Researcher: The surface this minibinder covers is mostly β-strand, with an adjoining loop, on the NIF system FeS cluster assembly NifU N-terminal domain-containing protein from Mycoplasmopsis gallinacea.

The target sequence is MHFNPNDAREIIMSNYKKAKEHKNVFHFVSETCSDDIFLYAKFENDVLVDYDYTAKGCSVFLSATEIFLNLVKNKTRNQIKELYALFDQFINQENLTEEQVKSLGDLWVFFNVKTHLNRVACALLTPKNLEKL

The starting binder is QSNEEVFVRILERLSDEQLEANFRRAESMLRRAAEARRSGGSEADALYFSRETRENYAAFRASILRERARRRQ

Modelled complex:
């Protein structure tokens, strides 16, 4: 029997996607602060169509979670990854274009968490884990 | 809002299949937590299975049992 690698990869990816669809409640915790979130996320046709969550932690974590989730509702996985990358660049004080900063919406409020609050991990906990889903 | 109130909202959204998958995960996590406490556990398990995290998973499991019962009625 000949084993076609392209066919195998397609079957692996199809079944990987099905397995991810069955997991819809996620739990993320921080190593560096007491941040803890249970997140419900529903994807339909690669779009985040619904979410809900319960979370405990610092104000930076809680506010970043709320703002980021509101921004990415009804966005595709790739759009979520792109926003996370921009937010990560922004919070680490890399230069963004005016249009890129505009796309951050209210995430701009975290402009100084690296230098003044040392709360980068708190701000990025939910975005970082969500973009991997 | 309490974790319990949010868990109720979340669980109502789930299909029966999703509800059961989450029940199995909650039971697996609680079993791991019990084992880690008994054997001393790894440093990673200690971070992941804090008292608060264990209580959250116990509440999640309890909420799933209530939703499961509700669906039978």
């Amino acid at each position: 029997m000949h084993f076609n690698p392209n066919d195998a990869r397609e079957i692996i990816m199809s079944n990987y996607k099905k397995a991810k669809e069955h997991k819809n409640v996620f739990h993320f915790v921080s190593e560096t602060c007491s941040d803890d979130i249970f997140l419900y996320a529903k994807f339909e046709n690669d779009v985040l169509v619904d979410y809900d969550y319960t979370a405990k932690g610092c104000s930076v974590f809680l506010s970043a979670t709320e703002i980021f989730l509101n921004l990415v509702k009804n966005k595709t996985r790739n759009q979520i990854k792109e926003l996370y990358a921009l937010f990560d660049q922004f919070i680490n004080q890399e230069n963004l274009t005016e249009e890129q900063v505009k796309s951050l919406g209210d995430l701009w409020v975290f402009f100084n968490v690296k230098t003044h609050l040392n709360r980068v991990a708190c701000a990025l906990l939910t975005p970082k884990n969500l973009e991997k889903l | 809002q309490s974790n319990e109130e949010v868990f109720v909202r979340i669980l109502e959204r789930l299909s029966d299949e999703q509800l059961e998958a989450n029940f199995r995960r909650a039971e697996s996590m609680l079993r791991r937590a019990a084992e880690a406490r008994r054997s001393g556990g790894s440093e990673a398990d200690a971070l992941y299975f804090s008292r608060e995290t264990r209580e959250n998973y116990a509440a999640f499991r309890a909420s799933i049992l209530r939703e499961r019962a509700r669906r039978r009625q």

How do they fit together?

Modeller: The binder's first helix lies across target Y40 and the strand running from D50 to T54. Its second meets target H22, N24 and V25, its third reaches V29, and its fourth covers H27, D36 and F38. Every structure and outcome here is a model's prediction, with no laboratory measurement behind it. Each step swaps binder residues in the reference, the best design so far.

Researcher: What does F49->Q do?

Modeller: It is predicted to bind about as well, so the reference stays. This binder loop position makes no steady contact with the target as either phenylalanine or glutamine, which may explain the tolerance. Nearby, contact with target V29 passes from binder Y48 to L47.

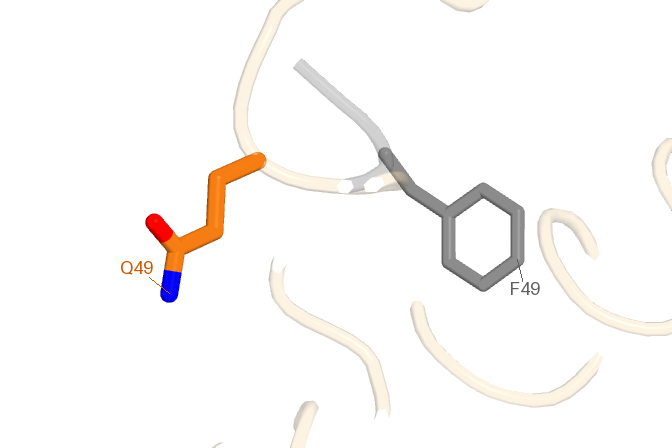
F49->Q, with the old binder overlaid on the new pose and no target residue near enough to draw; close-ups show old side chains in gray, new ones in orange and target residues in blue. Only one of the repeated predictions is pictured each time, with dashes for its possible hydrogen bonds; the text follows the consensus of the predictions, so the two can differ.

Researcher: And Q18->E + Y48->R?

Modeller: That pair is predicted to bind worse and is dropped. In the reference, binder Q18 rests against target N24, and binder Y48 against target V29. Arginine may be a poor substitute for a ring beside a greasy valine, but the variant has no reliable pose, and the swaps can't be judged separately.

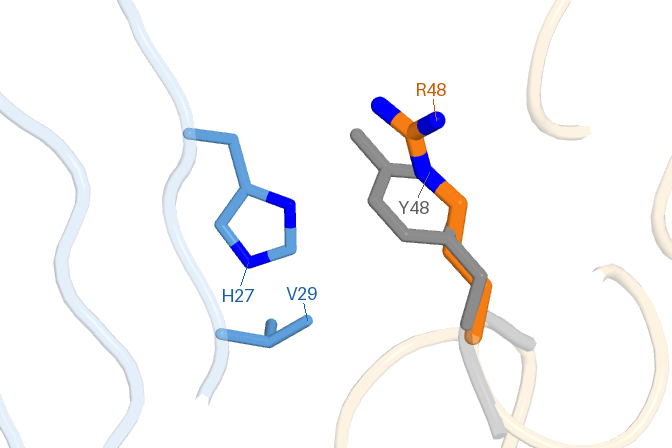
Y48->R overlaid on the earlier pose, with target H27 and V29.

Researcher: What about I10->S + N56->L?

Modeller: This variant is predicted to bind more weakly, and we keep the reference. There, I10 in the first helix touches target Y40 and D52, while N56 in the fourth touches target F38. Serine would offer much less nonpolar surface than isoleucine, though with an uncertain pose and a second swap, that is only a guess.

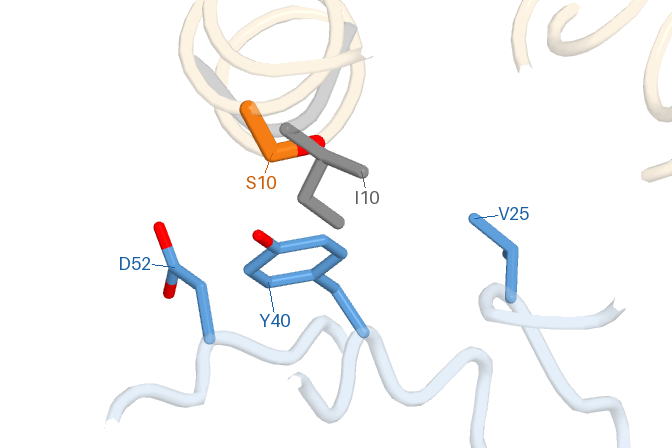
I10->S overlaid on the earlier pose, with target V25, Y40 and D52.

Researcher: How does R13->E fare?

Modeller: It is predicted to bind worse and isn't kept. Binder R13, in the first helix, lies against target Y40 and forms salt bridges with target D50 and D52. The model can't place the variant with confidence, but a negative charge facing those aspartates would probably turn attraction into repulsion.

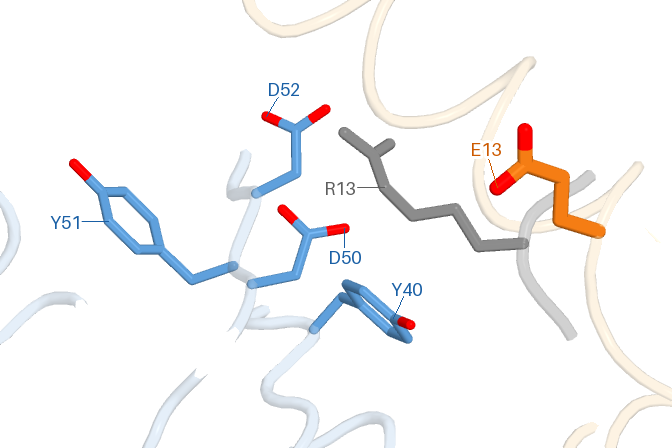
R13->E overlaid on the earlier pose, with target Y40, D50, Y51 and D52.

Researcher: What happens with F7->L?

Modeller: Predicted binding is essentially unchanged, and so is the reference. F7, in the first helix, touches target F38 and T54, whereas the smaller leucine reaches only T54. Binder I10 gains contact with target Y53, and binder T53 loses contact with target H27. The ring seems dispensable in this setting.

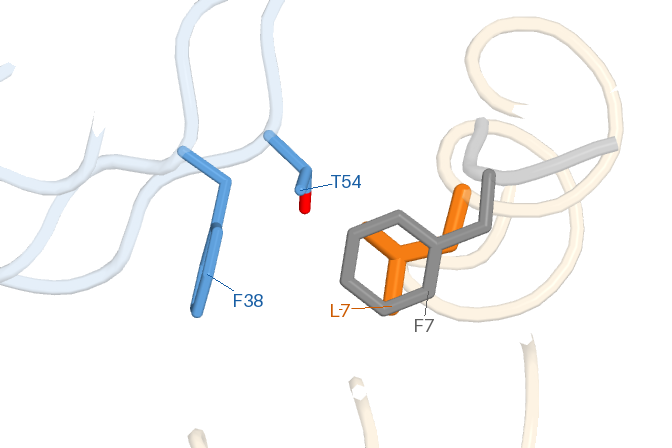
F7->L beside target F38 and T54.

Researcher: And Q18->E + N56->L?

Modeller: Together they are predicted to bind better, and this becomes the reference. In the second helix, binder residue 18 trades its contact with target N24 for a salt bridge to target K42. Binder L56 keeps target F38 and adds H27, as might suit a nonpolar side chain among rings. Binder F7 loses target T54.

Neither swap can take the credit alone. Both appeared in pairs that fared worse, which casts suspicion on their partners there, Y48->R and I10->S.

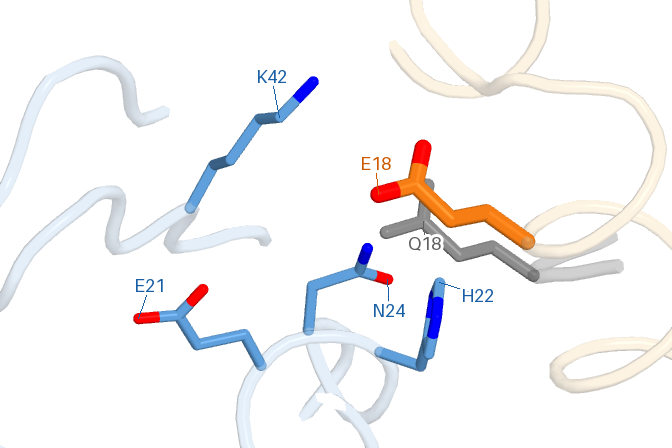
Q18->E among target E21, H22, N24 and K42.

Researcher: From there, what does E18->D + F60->M do?

Modeller: It is predicted to bind far worse, so we discard it. Aspartate keeps the charge of binder E18 but has less reach toward target K42. Methionine replaces a fourth-helix ring that sits against target V25 and F38. Either could matter, and no dependable pose emerges to show what takes over.

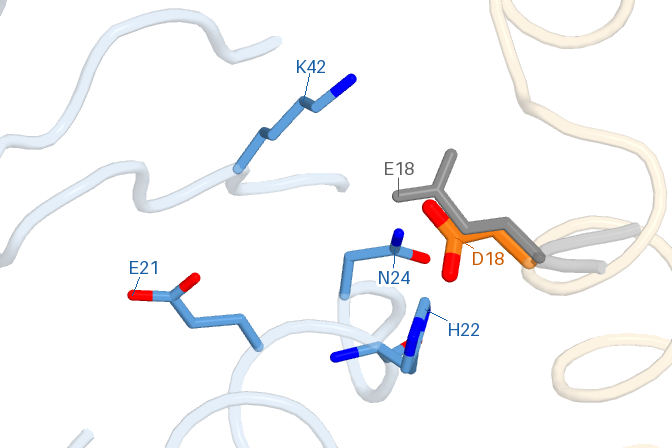
E18->D overlaid on the earlier pose, with target E21, H22, N24 and K42.

Researcher: What about F7->L + N22->A?

Modeller: The pair is predicted to bind more weakly and is set aside. In the reference, binder F7 touches target F38, while N22 in the second helix hydrogen-bonds to target N24 and rests against V25. Alanine's side chain can't make that bond. The earlier tolerance of F7->L points toward N22->A, but that was on a different reference, and this variant's pose is unresolved.

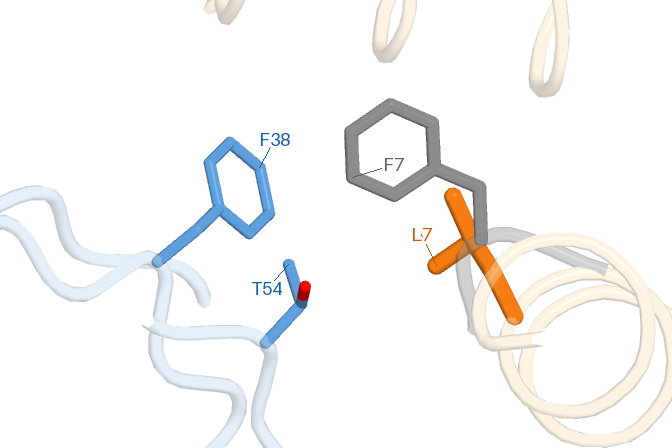
F7->L overlaid on the earlier pose, with target F38 and T54.

Researcher: How does E52->Y turn out?

Modeller: It is predicted to bind far more tightly and becomes the reference. Binder E52, in the fourth helix, touches target K56 and forms a salt bridge with it. Tyrosine instead lies against both K56 and target D36. A broad, uncharged ring plausibly suits these oppositely charged neighbours, covering the lysine's hydrocarbon stem without repelling the aspartate.

The gain comes despite losses elsewhere: binder I10's contact with target D52, binder E18's bridge to target K42, and binder N22's hydrogen bond to target N24.

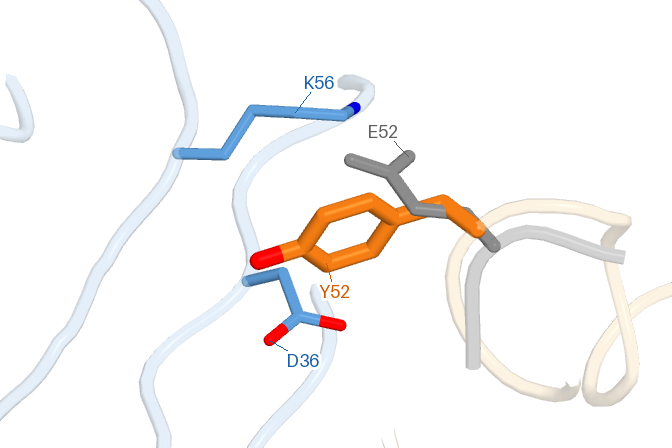
E52->Y beside target D36 and K56.

Researcher: And D45->R + Y52->G?

Modeller: That combination is predicted to bind far worse, and the reference holds. Binder position 45, in the third helix, has no steady target contact before or after. Glycine at binder position 52 gives up target D36 and K56, and binder Y48 loses a hydrogen bond to target H27. New contacts with target K23, V25 and F38 apparently don't compensate. The missing ring is the likelier cause, though the pair can't establish that.

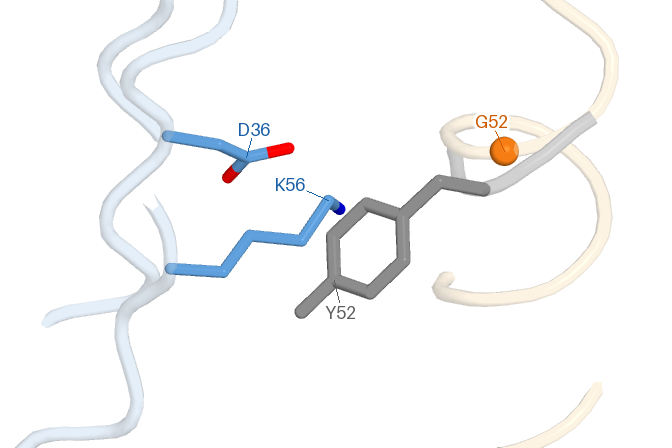
Y52->G, from the paired swap, beside target D36 and K56.

Researcher: What does Y52->G do alone?

Modeller: It too is predicted to bind far worse and is rejected, so this swap is enough for a large loss. Glycine again makes no lasting target contact, and it may also loosen the helix. Binder Y57 loses its hydrogen bond to target H27. Binder R51 gains bonds to the backbone of target S30 and C33, and binder T53 touches H27, without rescuing the design.

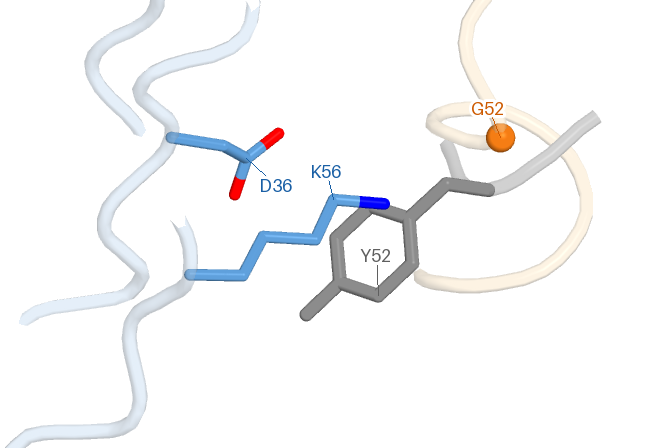
Y52->G alone, beside target D36 and K56.

Researcher: What about E12->A + Y52->E?

Modeller: This is predicted to bind far more weakly, so it isn't carried forward. Binder position 12, in the first helix, stays clear of steady contact either way. Binder E52 restores the salt bridge to target K56 but loses D36. Binder I10, N22 and T53 regain earlier contacts, while Y57 loses its bond to target H27. E12->A isn't isolated, but the result fits the earlier preference for a ring over that salt bridge.

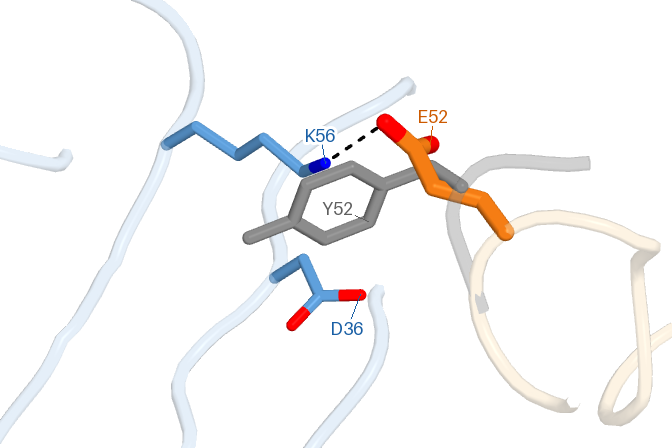
Y52->E beside target D36 and K56.

Researcher: How does R13->N fare?

Modeller: It is predicted to bind far worse, leaving the reference in place. Asparagine still touches target Y40 but loses the salt bridges to target D50 and D52, while binder Y57 picks up target F38. Taken with R13->E, this suggests the position needs a long, positively charged side chain, and that merely avoiding a negative one isn't enough.

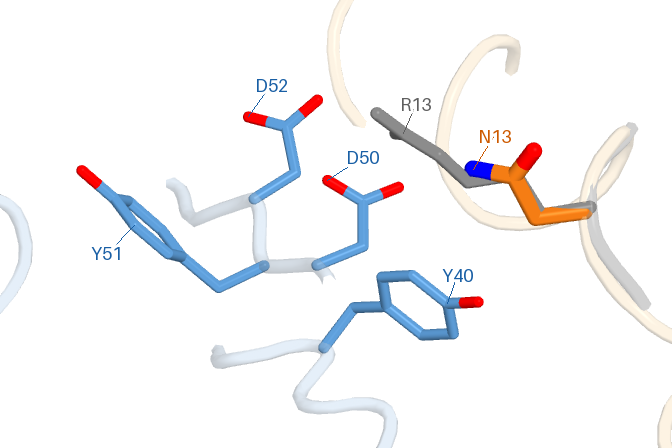
R13->N among target Y40, D50, Y51 and D52.

Researcher: And Y52->W?

Modeller: Tryptophan is predicted to bind worse and isn't adopted, though the drop is smaller than with glycine. It keeps target D36 and K56 and adds A55. Binder Y48, T53 and Y57 gain contacts with target H27, D36 and F38 respectively, while binder L56 loses H27. The contacts don't clearly explain the decline; perhaps the bulkier ring disturbs its neighbours' fit.

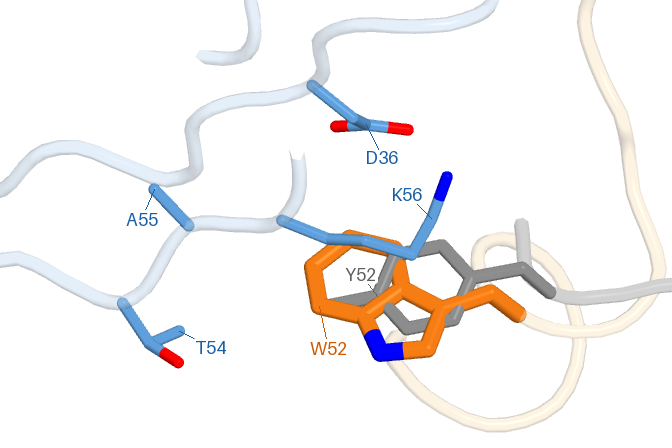
Y52->W among target D36, T54, A55 and K56.

Researcher: What happens with E18->A + Y57->D?

Modeller: The pair is predicted to bind far more weakly and is dropped. In the reference, binder E18 hydrogen-bonds to target N24, while Y57 in the fourth helix both leans on target H27 and hydrogen-bonds to it. Alanine removes a polar group, and aspartate replaces a ring with a short acid. Without a trustworthy pose or separate swaps, the blame can't be divided.

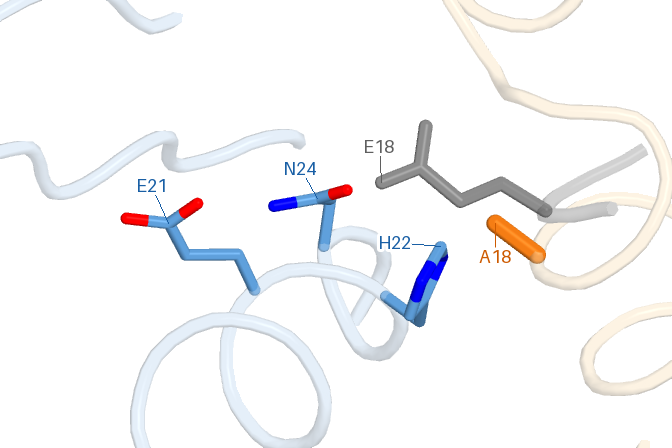
E18->A overlaid on the earlier pose, with target E21, H22 and N24.

Researcher: What does R9->L do?

Modeller: It is predicted to bind far worse, and the reference stands. R9, in the first helix, forms a salt bridge with target D52, which leucine only grazes. Binder Y57 and F60 gain contacts with target F38 and V25, but nonpolar contact there apparently can't replace the charge pairing.

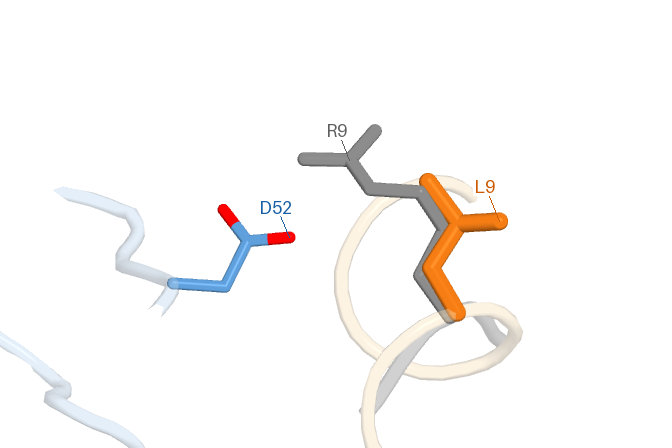
R9->L beside target D52.

Researcher: Which design comes out best overall?

Modeller: The one carrying Q18->E + E52->Y + N56->L. It is predicted to bind far better than the start, with a confidently modelled interface.

Its sequence is QSNEEVFVRILERLSDEELEANFRRAESMLRRAAEARRSGGSEADALYFSRYTRELYAAFRASILRERARRRQ

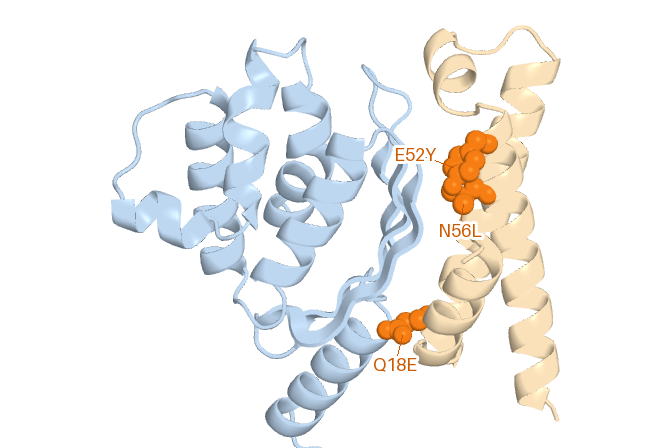
The final complex, with the target in pale blue, the binder in pale orange and the side chains that differ from the start as orange spheres.

Researcher: So what does this target want from a binder?

Modeller: The predictions most clearly favor arginines at binder positions 9 and 13, facing the acidic patch of target D50 and D52, and tyrosine at binder position 52, spanning target D36 and K56.

Evidence for the rest comes from paired swaps and modelled contacts, so it is less firm. It favors nonpolar and aromatic side chains over the strands: binder I10 on target Y40, L56 on H27 and F38, F60 on F38, and Y48 and Y57 hydrogen-bonding to H27. Binder E18 offers a polar partner to target N24, with binder N22 against target V25. Binder positions 7 and 49 tolerate leucine and glutamine respectively, at least in the starting design.

The predictions argue against replacing either arginine with an uncharged residue, putting an acid at binder position 13, or exchanging the tyrosine at binder position 52 for glycine, glutamate or the bulkier tryptophan.